# Nanobody variants against a DUF5655 domain-containing protein

A loop proline, against which three binder side chains packed in the starting model, marked the site studied on the target, a DUF5655 domain-containing protein from Xanthomonadaceae. Beside it lay a helical surface of alanines and charged residues, with a second proline and a tyrosine. All structures and effects on binding were computed by prediction, not measured.

Target sequence: MPPVWICPDCGRTFNRANVRHSCGTGDRAAMLANKPANLVALYEELERTAKAYGDIEIVAKDRYALFRTTRIFADVVFMKDVLRLALQLDRVVEHPLFFKTVQDPRGRVQQVAKLHDLAELRAIEPYLRQAHRYATT

Starting nanobody: QWQLVESGGGLVQAGGSLRLSCTASGFTRRPSLSGWYRQTAGNEREWVAFIDNEGNTSYADSVKGRFTISRDNAKNTVYLQMNSLKPEDTAVYYCAAYVRESGKYYIYWGQGTPVTVSS

The predicted pose of the binder on its target:
Amino acid sequence: MPPVWICPDCGRTFNRANVRHSCGTGDRAAMLANKPANLVALYEELERTAKAYGDIEIVAKDRYALFRTTRIFADVVFMKDVLRLALQLDRVVEHPLFFKTVQDPRGRVQQVAKLHDLAELRAIEPYLRQAHRYATT
Amino acid sequence: QWQLVESGGGLVQAGGSLRLSCTASGFTRRPSLSGWYRQTAGNEREWVAFIDNEGNTSYADSVKGRFTISRDNAKNTVYLQMNSLKPEDTAVYYCAAYVRESGKYYIYWGQGTPVTVSS
């Protein structure tokens, strides 16, 4: 019988007891409140794009959202005039929108971009899909 | 300094085709993201298509299935093949190159090539 722990606060199920997590899915409406309309629109398109790949969980905090399957594959931060998008990938990608790269010893790579508009989202969308695929395998 | 020169614009009847070219010069390495934008009078520039150095392409919904972006690296040239043209495609078309220098990215623009599609 596989071990199952159900968080008493949010009701999520984990394979280990007392797993630290973003409890619940957060409050999407609160996250989007008082944000610039253009960034909200960009975020909503990013969210729709990622949801089209398959079942994902989005955890919304005050200024950021975490996109996950069995693990986080993207995180999105509302900044003053941009969305900061960090993608979890299995390789370094050379792309002008990625301004920061973080590698870990296991070969996982975080690629970070600042998105101002839909065109930039579309330019990095292939890597968002790859991050989702990497997190489902 | 980066220079981008567009060519191939002109007058064409609806349903026709044009191929735009954008040749880059004066850079120390090839841009890793190139694209096309277009602009009508009184409006902001509208994104049309991108191609990156891995060959991934993306298109605005208004042109999907009709326009194709491609690249010839030996000639430092990016192309936009425009098929099934409509009067709504009438605009000045601009080539764009995204380049990261000293921790910042910059967008370099060509001077534009006018395209007129008559009904």

Residues were numbered sequentially along each chain, not by an antibody scheme. Initially, binder Leu33, Tyr98 and Arg100 surrounded target Pro96, binder Trp47 and Phe50 lay against the helical surface, and CDR2 reached target Arg91 and Tyr127. Every change was made in the binder, and each variant was built on and compared with the running best.

1. Asn56Tyr/Ser58Thr, in CDR2, was favored by the calculation and became the running best. Tyr56 still rested on target Pro126, but packed against Tyr127 instead of hydrogen bonding to it, and bonded to Gln130. Where Ser58 had only grazed the target, Thr58 packed against its Arg122 and Pro126 and hydrogen bonded to the Arg122 backbone. Either change could have supplied the gain.

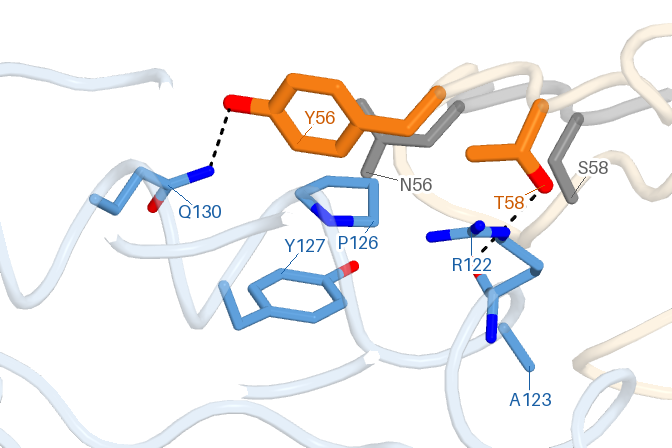
Asn56Tyr/Ser58Thr near target Arg122, Pro126, Tyr127 and Gln130, with old side chains gray, new ones orange and target residues blue. In every panel, a dashed line is a polar contact in that particular model; the discussion ignores those that don't recur across predictions.

2. Ser32Ile/Phe50Tyr was predicted to weaken binding greatly, and the binder could not be placed reliably. Ser32 in CDR1 had brushed target Pro96, while Phe50 in CDR2 had covered target Ala119 and Ala123. A hydroxyl may have suited those nonpolar alanines poorly, or isoleucine may have crowded the proline.

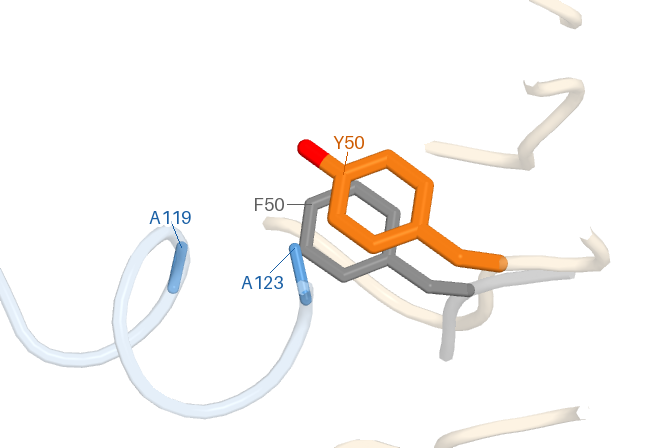
Phe50Tyr beside target Ala119 and Ala123.

3. For Asp52Gly/Tyr105Ile, predicted affinity was far lower, and the modelled complex was uncertain. Asp52 in CDR2 had hydrogen bonded to target Tyr127; Tyr105 in CDR3 had lain against target Leu97 and Glu120, hydrogen bonding to the latter. Neither replacement offered a side chain capable of such bonds.

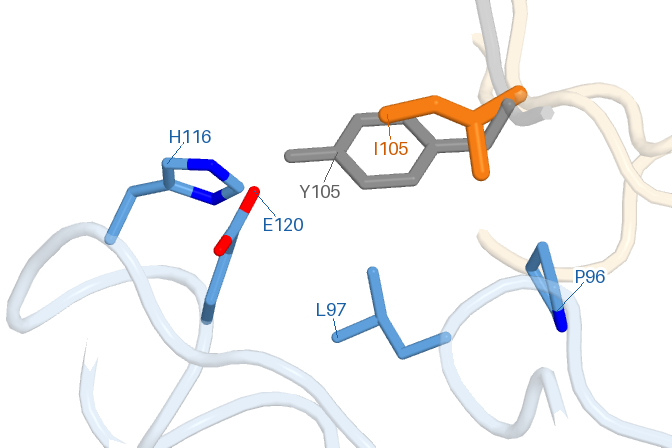
Tyr105Ile, overlaid on the earlier pose, near target Leu97 and Glu120.

4. Asp52Tyr was strongly disfavored, leaving no dependable pose. This single change showed that position 52 mattered in itself. A bulky ring probably could not fit where the short carboxylate had met the hydroxyl of target Tyr127.

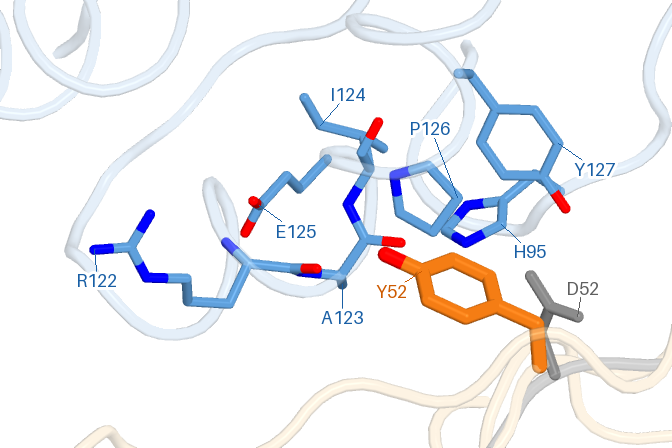
Asp52Tyr, overlaid on the earlier pose, near target Ala123, Pro126 and Tyr127.

5. Glu54Tyr/Arg100Asp was expected to hurt. In CDR2, Tyr54 traded a salt bridge with target Arg91 for packing on Val93 and a hydrogen bond to the Glu94 backbone. In CDR3, Arg100 had bonded to the backbone of target Pro96 and packed against Pro96 and Phe99, whereas the short Asp100 held no stable contact. New packing of binder Ser32 on Pro96 apparently did not compensate.

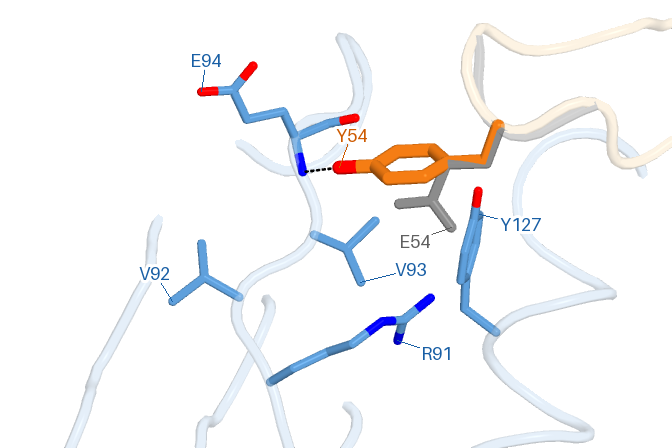
Glu54Tyr beside target Arg91, Val93 and Glu94.

6. Tyr56Asn/Arg100Met lowered predicted affinity. Asn56 recovered its hydrogen bond to target Tyr127 and gave up that to Gln130. Met100 still touched target Pro96 but lost Phe99 and, having no side-chain donor, the backbone hydrogen bond. That loss was a plausible cause, though not isolated.

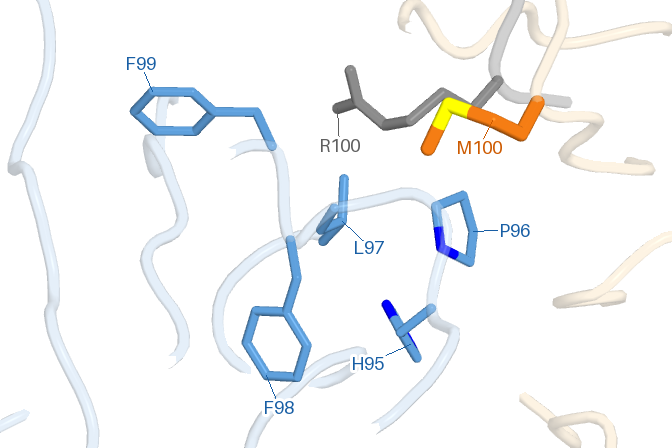
Arg100Met beside target Pro96 and Phe99.

7. Asp52Gln was predicted to weaken binding sharply, and no trustworthy complex emerged. Glutamine can hydrogen bond but is longer than aspartate and neutral, which suggested that polarity alone was insufficient opposite target Tyr127.

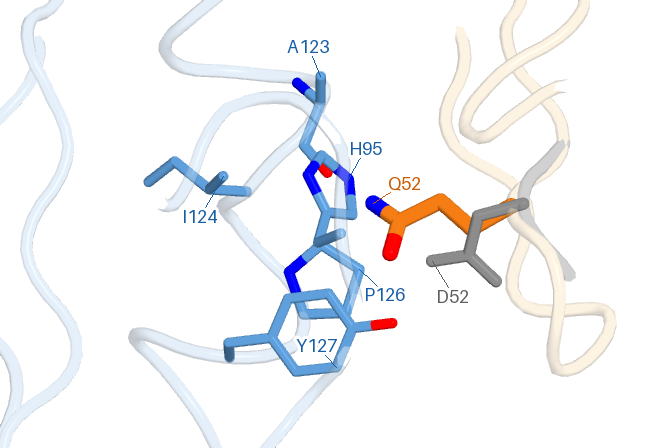
Asp52Gln, overlaid on the earlier pose, near target Ala123 and Tyr127.

8. With Tyr56Asn/Tyr105Lys, predicted affinity was higher, and both changes were carried forward. Lys105 replaced the tyrosine's packing and hydrogen bond with a salt bridge to target Glu120. Asn56 again bonded to target Tyr127, against which binder Glu54 now packed. Charge pairing offered a reasonable explanation, although the lysine was not tested alone.

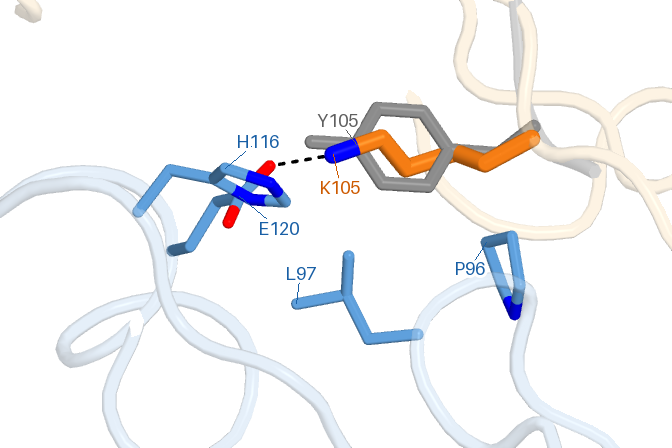
Tyr105Lys beside target Leu97 and Glu120.

9. Thr58Ile/Lys105Trp was heavily disfavored by the calculation, with the binder's position unresolved. Isoleucine lacked the hydroxyl suited to bonding with the backbone of target Arg122, and tryptophan lacked the charge to pair with target Glu120. Either loss may have contributed.

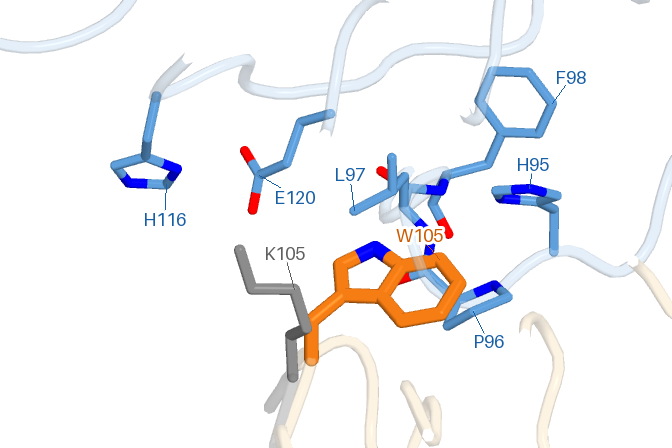
Lys105Trp, overlaid on the earlier pose, near target Leu97, His116 and Glu120.

10. Val99Phe/Arg100Val, in CDR3, was expected to hurt considerably. Binder Val99 had scarcely reached target Pro96, and phenylalanine there found no lasting partner. Val100 kept packing on Pro96 but lost the backbone hydrogen bond and target Phe99. Binder Leu33 also left target Ala123, although binder Ser32 and Thr58 gained packing on Pro96 and Arg122, respectively. Valine was presumably too short and nonpolar to stand in for arginine.

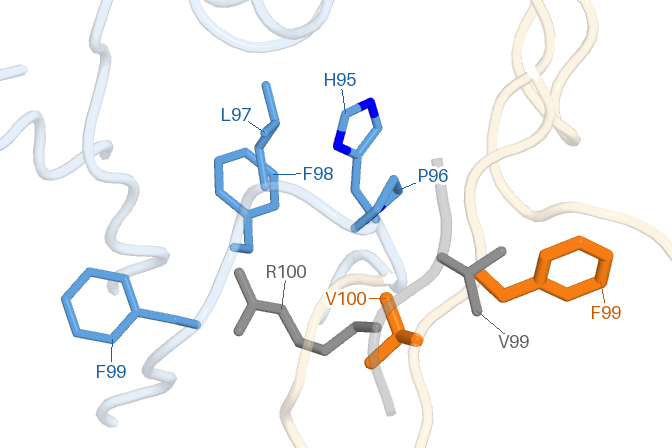
Val99Phe/Arg100Val beside the target loop from His95 to Phe99.

11. Ser32Gly was predicted to strengthen binding and joined the running best. Glycine itself hardly touched target Pro96, but neighboring binder Leu33 gained packing on target His95, as did binder Thr58 on target Arg122. Removing the side chain may have let CDR1 settle closer to the target loop.

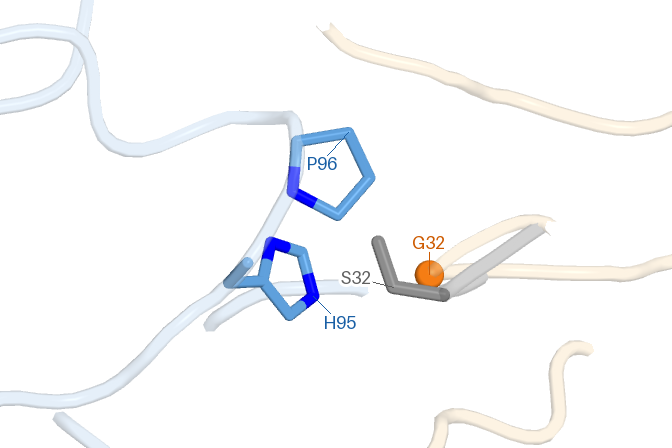
Ser32Gly beside target His95 and Pro96.

12. Thr58Ser/Ser102Gly left predicted affinity essentially unchanged and was not retained. Ser58 kept packing on target Arg122 but lost the backbone hydrogen bond and the contact with Pro126. Position 102 in CDR3 had no steady partner in either form. The contacts did not explain why the losses cost so little.

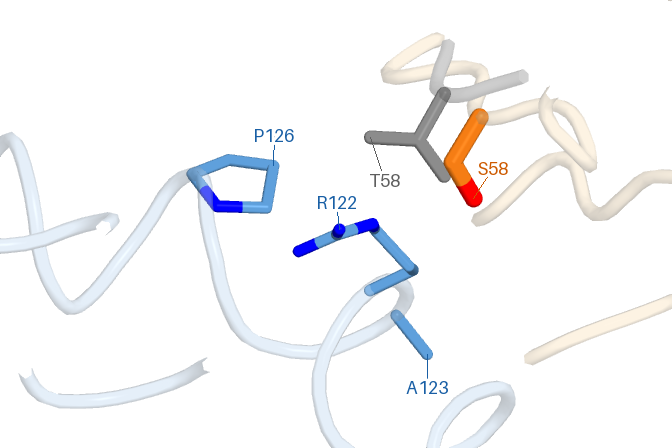
Thr58Ser beside target Arg122 and Pro126.

13. Asn56Val/Thr58Glu gave much lower predicted affinity and no reliable pose. Valine could not reproduce the hydrogen bond from Asn56 to target Tyr127. Glutamate, though opposite in charge to target Arg122, may have fitted poorly where threonine had met that residue's backbone and Pro126.

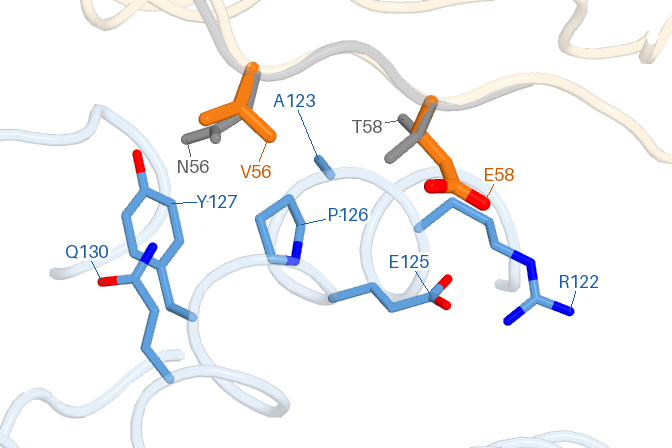
Asn56Val/Thr58Glu, overlaid on the earlier pose, near target Arg122, Pro126 and Tyr127.

14. Thr58Glu/Arg100Trp was strongly disfavored, and its interface could not be modelled with confidence. Both replaced residues had hydrogen bonded to the target backbone, at Arg122 and Pro96. The glutamate was shared with the preceding variant, so the rigid tryptophan could not be singled out as the cause.

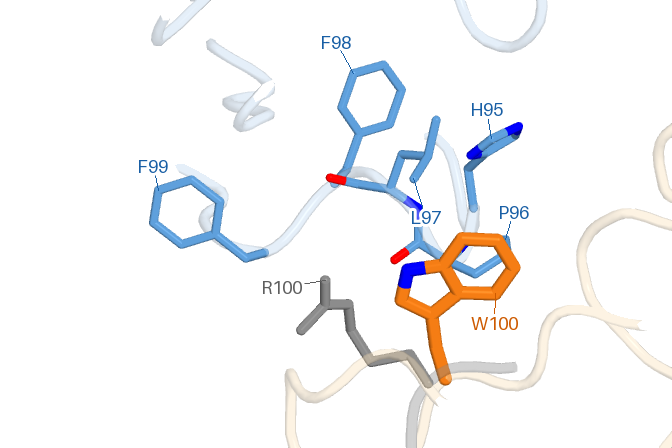
Arg100Trp, overlaid on the earlier pose, near target Pro96 and Phe99.

15. Gly32Asn/Arg100Lys was predicted to weaken binding substantially. Both new residues packed on target Pro96, but Lys100 lost target Phe99 and bonded to the backbone at His95 and Phe98 instead of Pro96. Binder Leu33 lost His95, while binder Lys105 gained target Leu97. Refilling position 32 or removing arginine's flat guanidinium may have been costly, but the contacts did not account for so large a drop.

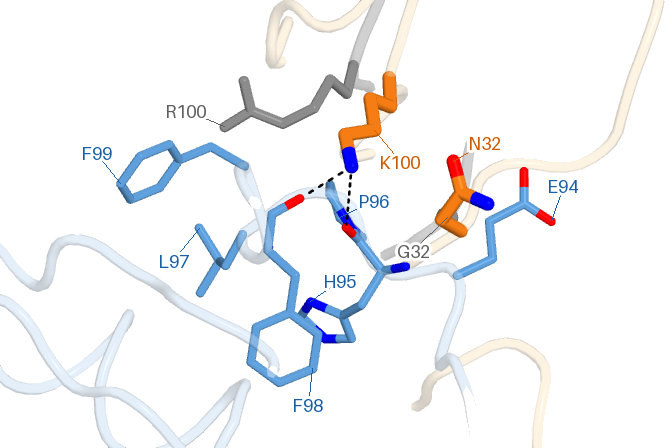
Gly32Asn/Arg100Lys beside target His95, Pro96, Phe98 and Phe99.

16. Asn56Ser/Lys105Arg was about neutral in the calculation, so the running best stood. Ser56 stayed on target Pro126 but lost the hydrogen bond to Tyr127. Arg105 preserved the salt bridge to target Glu120, packed against Leu97 and His116, and hydrogen bonded to His116. Gain and loss may have cancelled, or both may have been small.

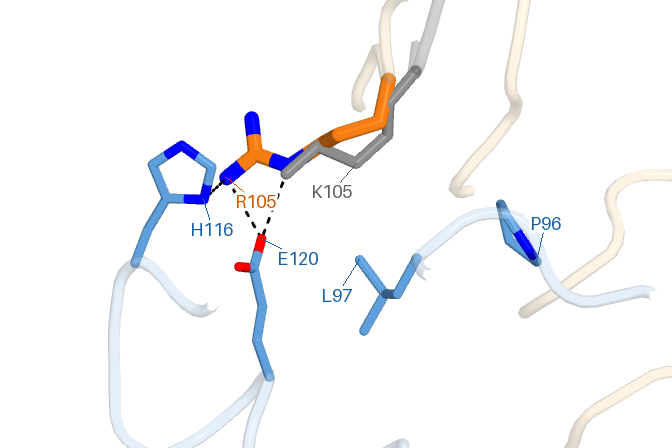
Lys105Arg beside target Leu97, His116 and Glu120.

The best design overall was variant 11, which differed from the start by Ser32Gly/Ser58Thr/Tyr105Lys. Its predicted affinity was far higher than that of the starting nanobody, and its interface was modelled with confidence.

Final nanobody: QWQLVESGGGLVQAGGSLRLSCTASGFTRRPGLSGWYRQTAGNEREWVAFIDNEGNTTYADSVKGRFTISRDNAKNTVYLQMNSLKPEDTAVYYCAAYVRESGKKYIYWGQGTPVTVSS

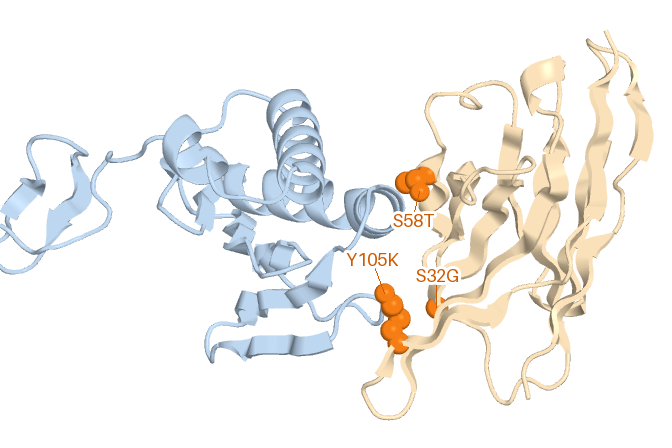
The final complex, with the target pale blue, the binder pale orange and side chains differing from the start as orange spheres.

Taken together, the predictions favored a binder that engaged both the target's Pro96 loop and its helical surface. At the loop, they favored nonpolar packing from binder Leu33 and Tyr98, glycine at position 32, and arginine at 100 to reach both the target backbone and Phe99. Every variant lacking that arginine was disfavored, although each carried a second change. On the helical surface, the favored designs kept aromatic Trp47 and Phe50 over target Ala119, with Asp52 bonded to target Tyr127, while Glu54 paired with nearby target Arg91. They also accommodated a small hydroxyl side chain at binder position 58, asparagine, serine or tyrosine at 56, and lysine or arginine at 105 opposite target Glu120. The clearest thing to avoid was a larger, neutral replacement for Asp52. Paired changes argued less directly against bulk at 32, tyrosine at 50 or 54, isoleucine or glutamate at 58, and isoleucine or tryptophan at 105.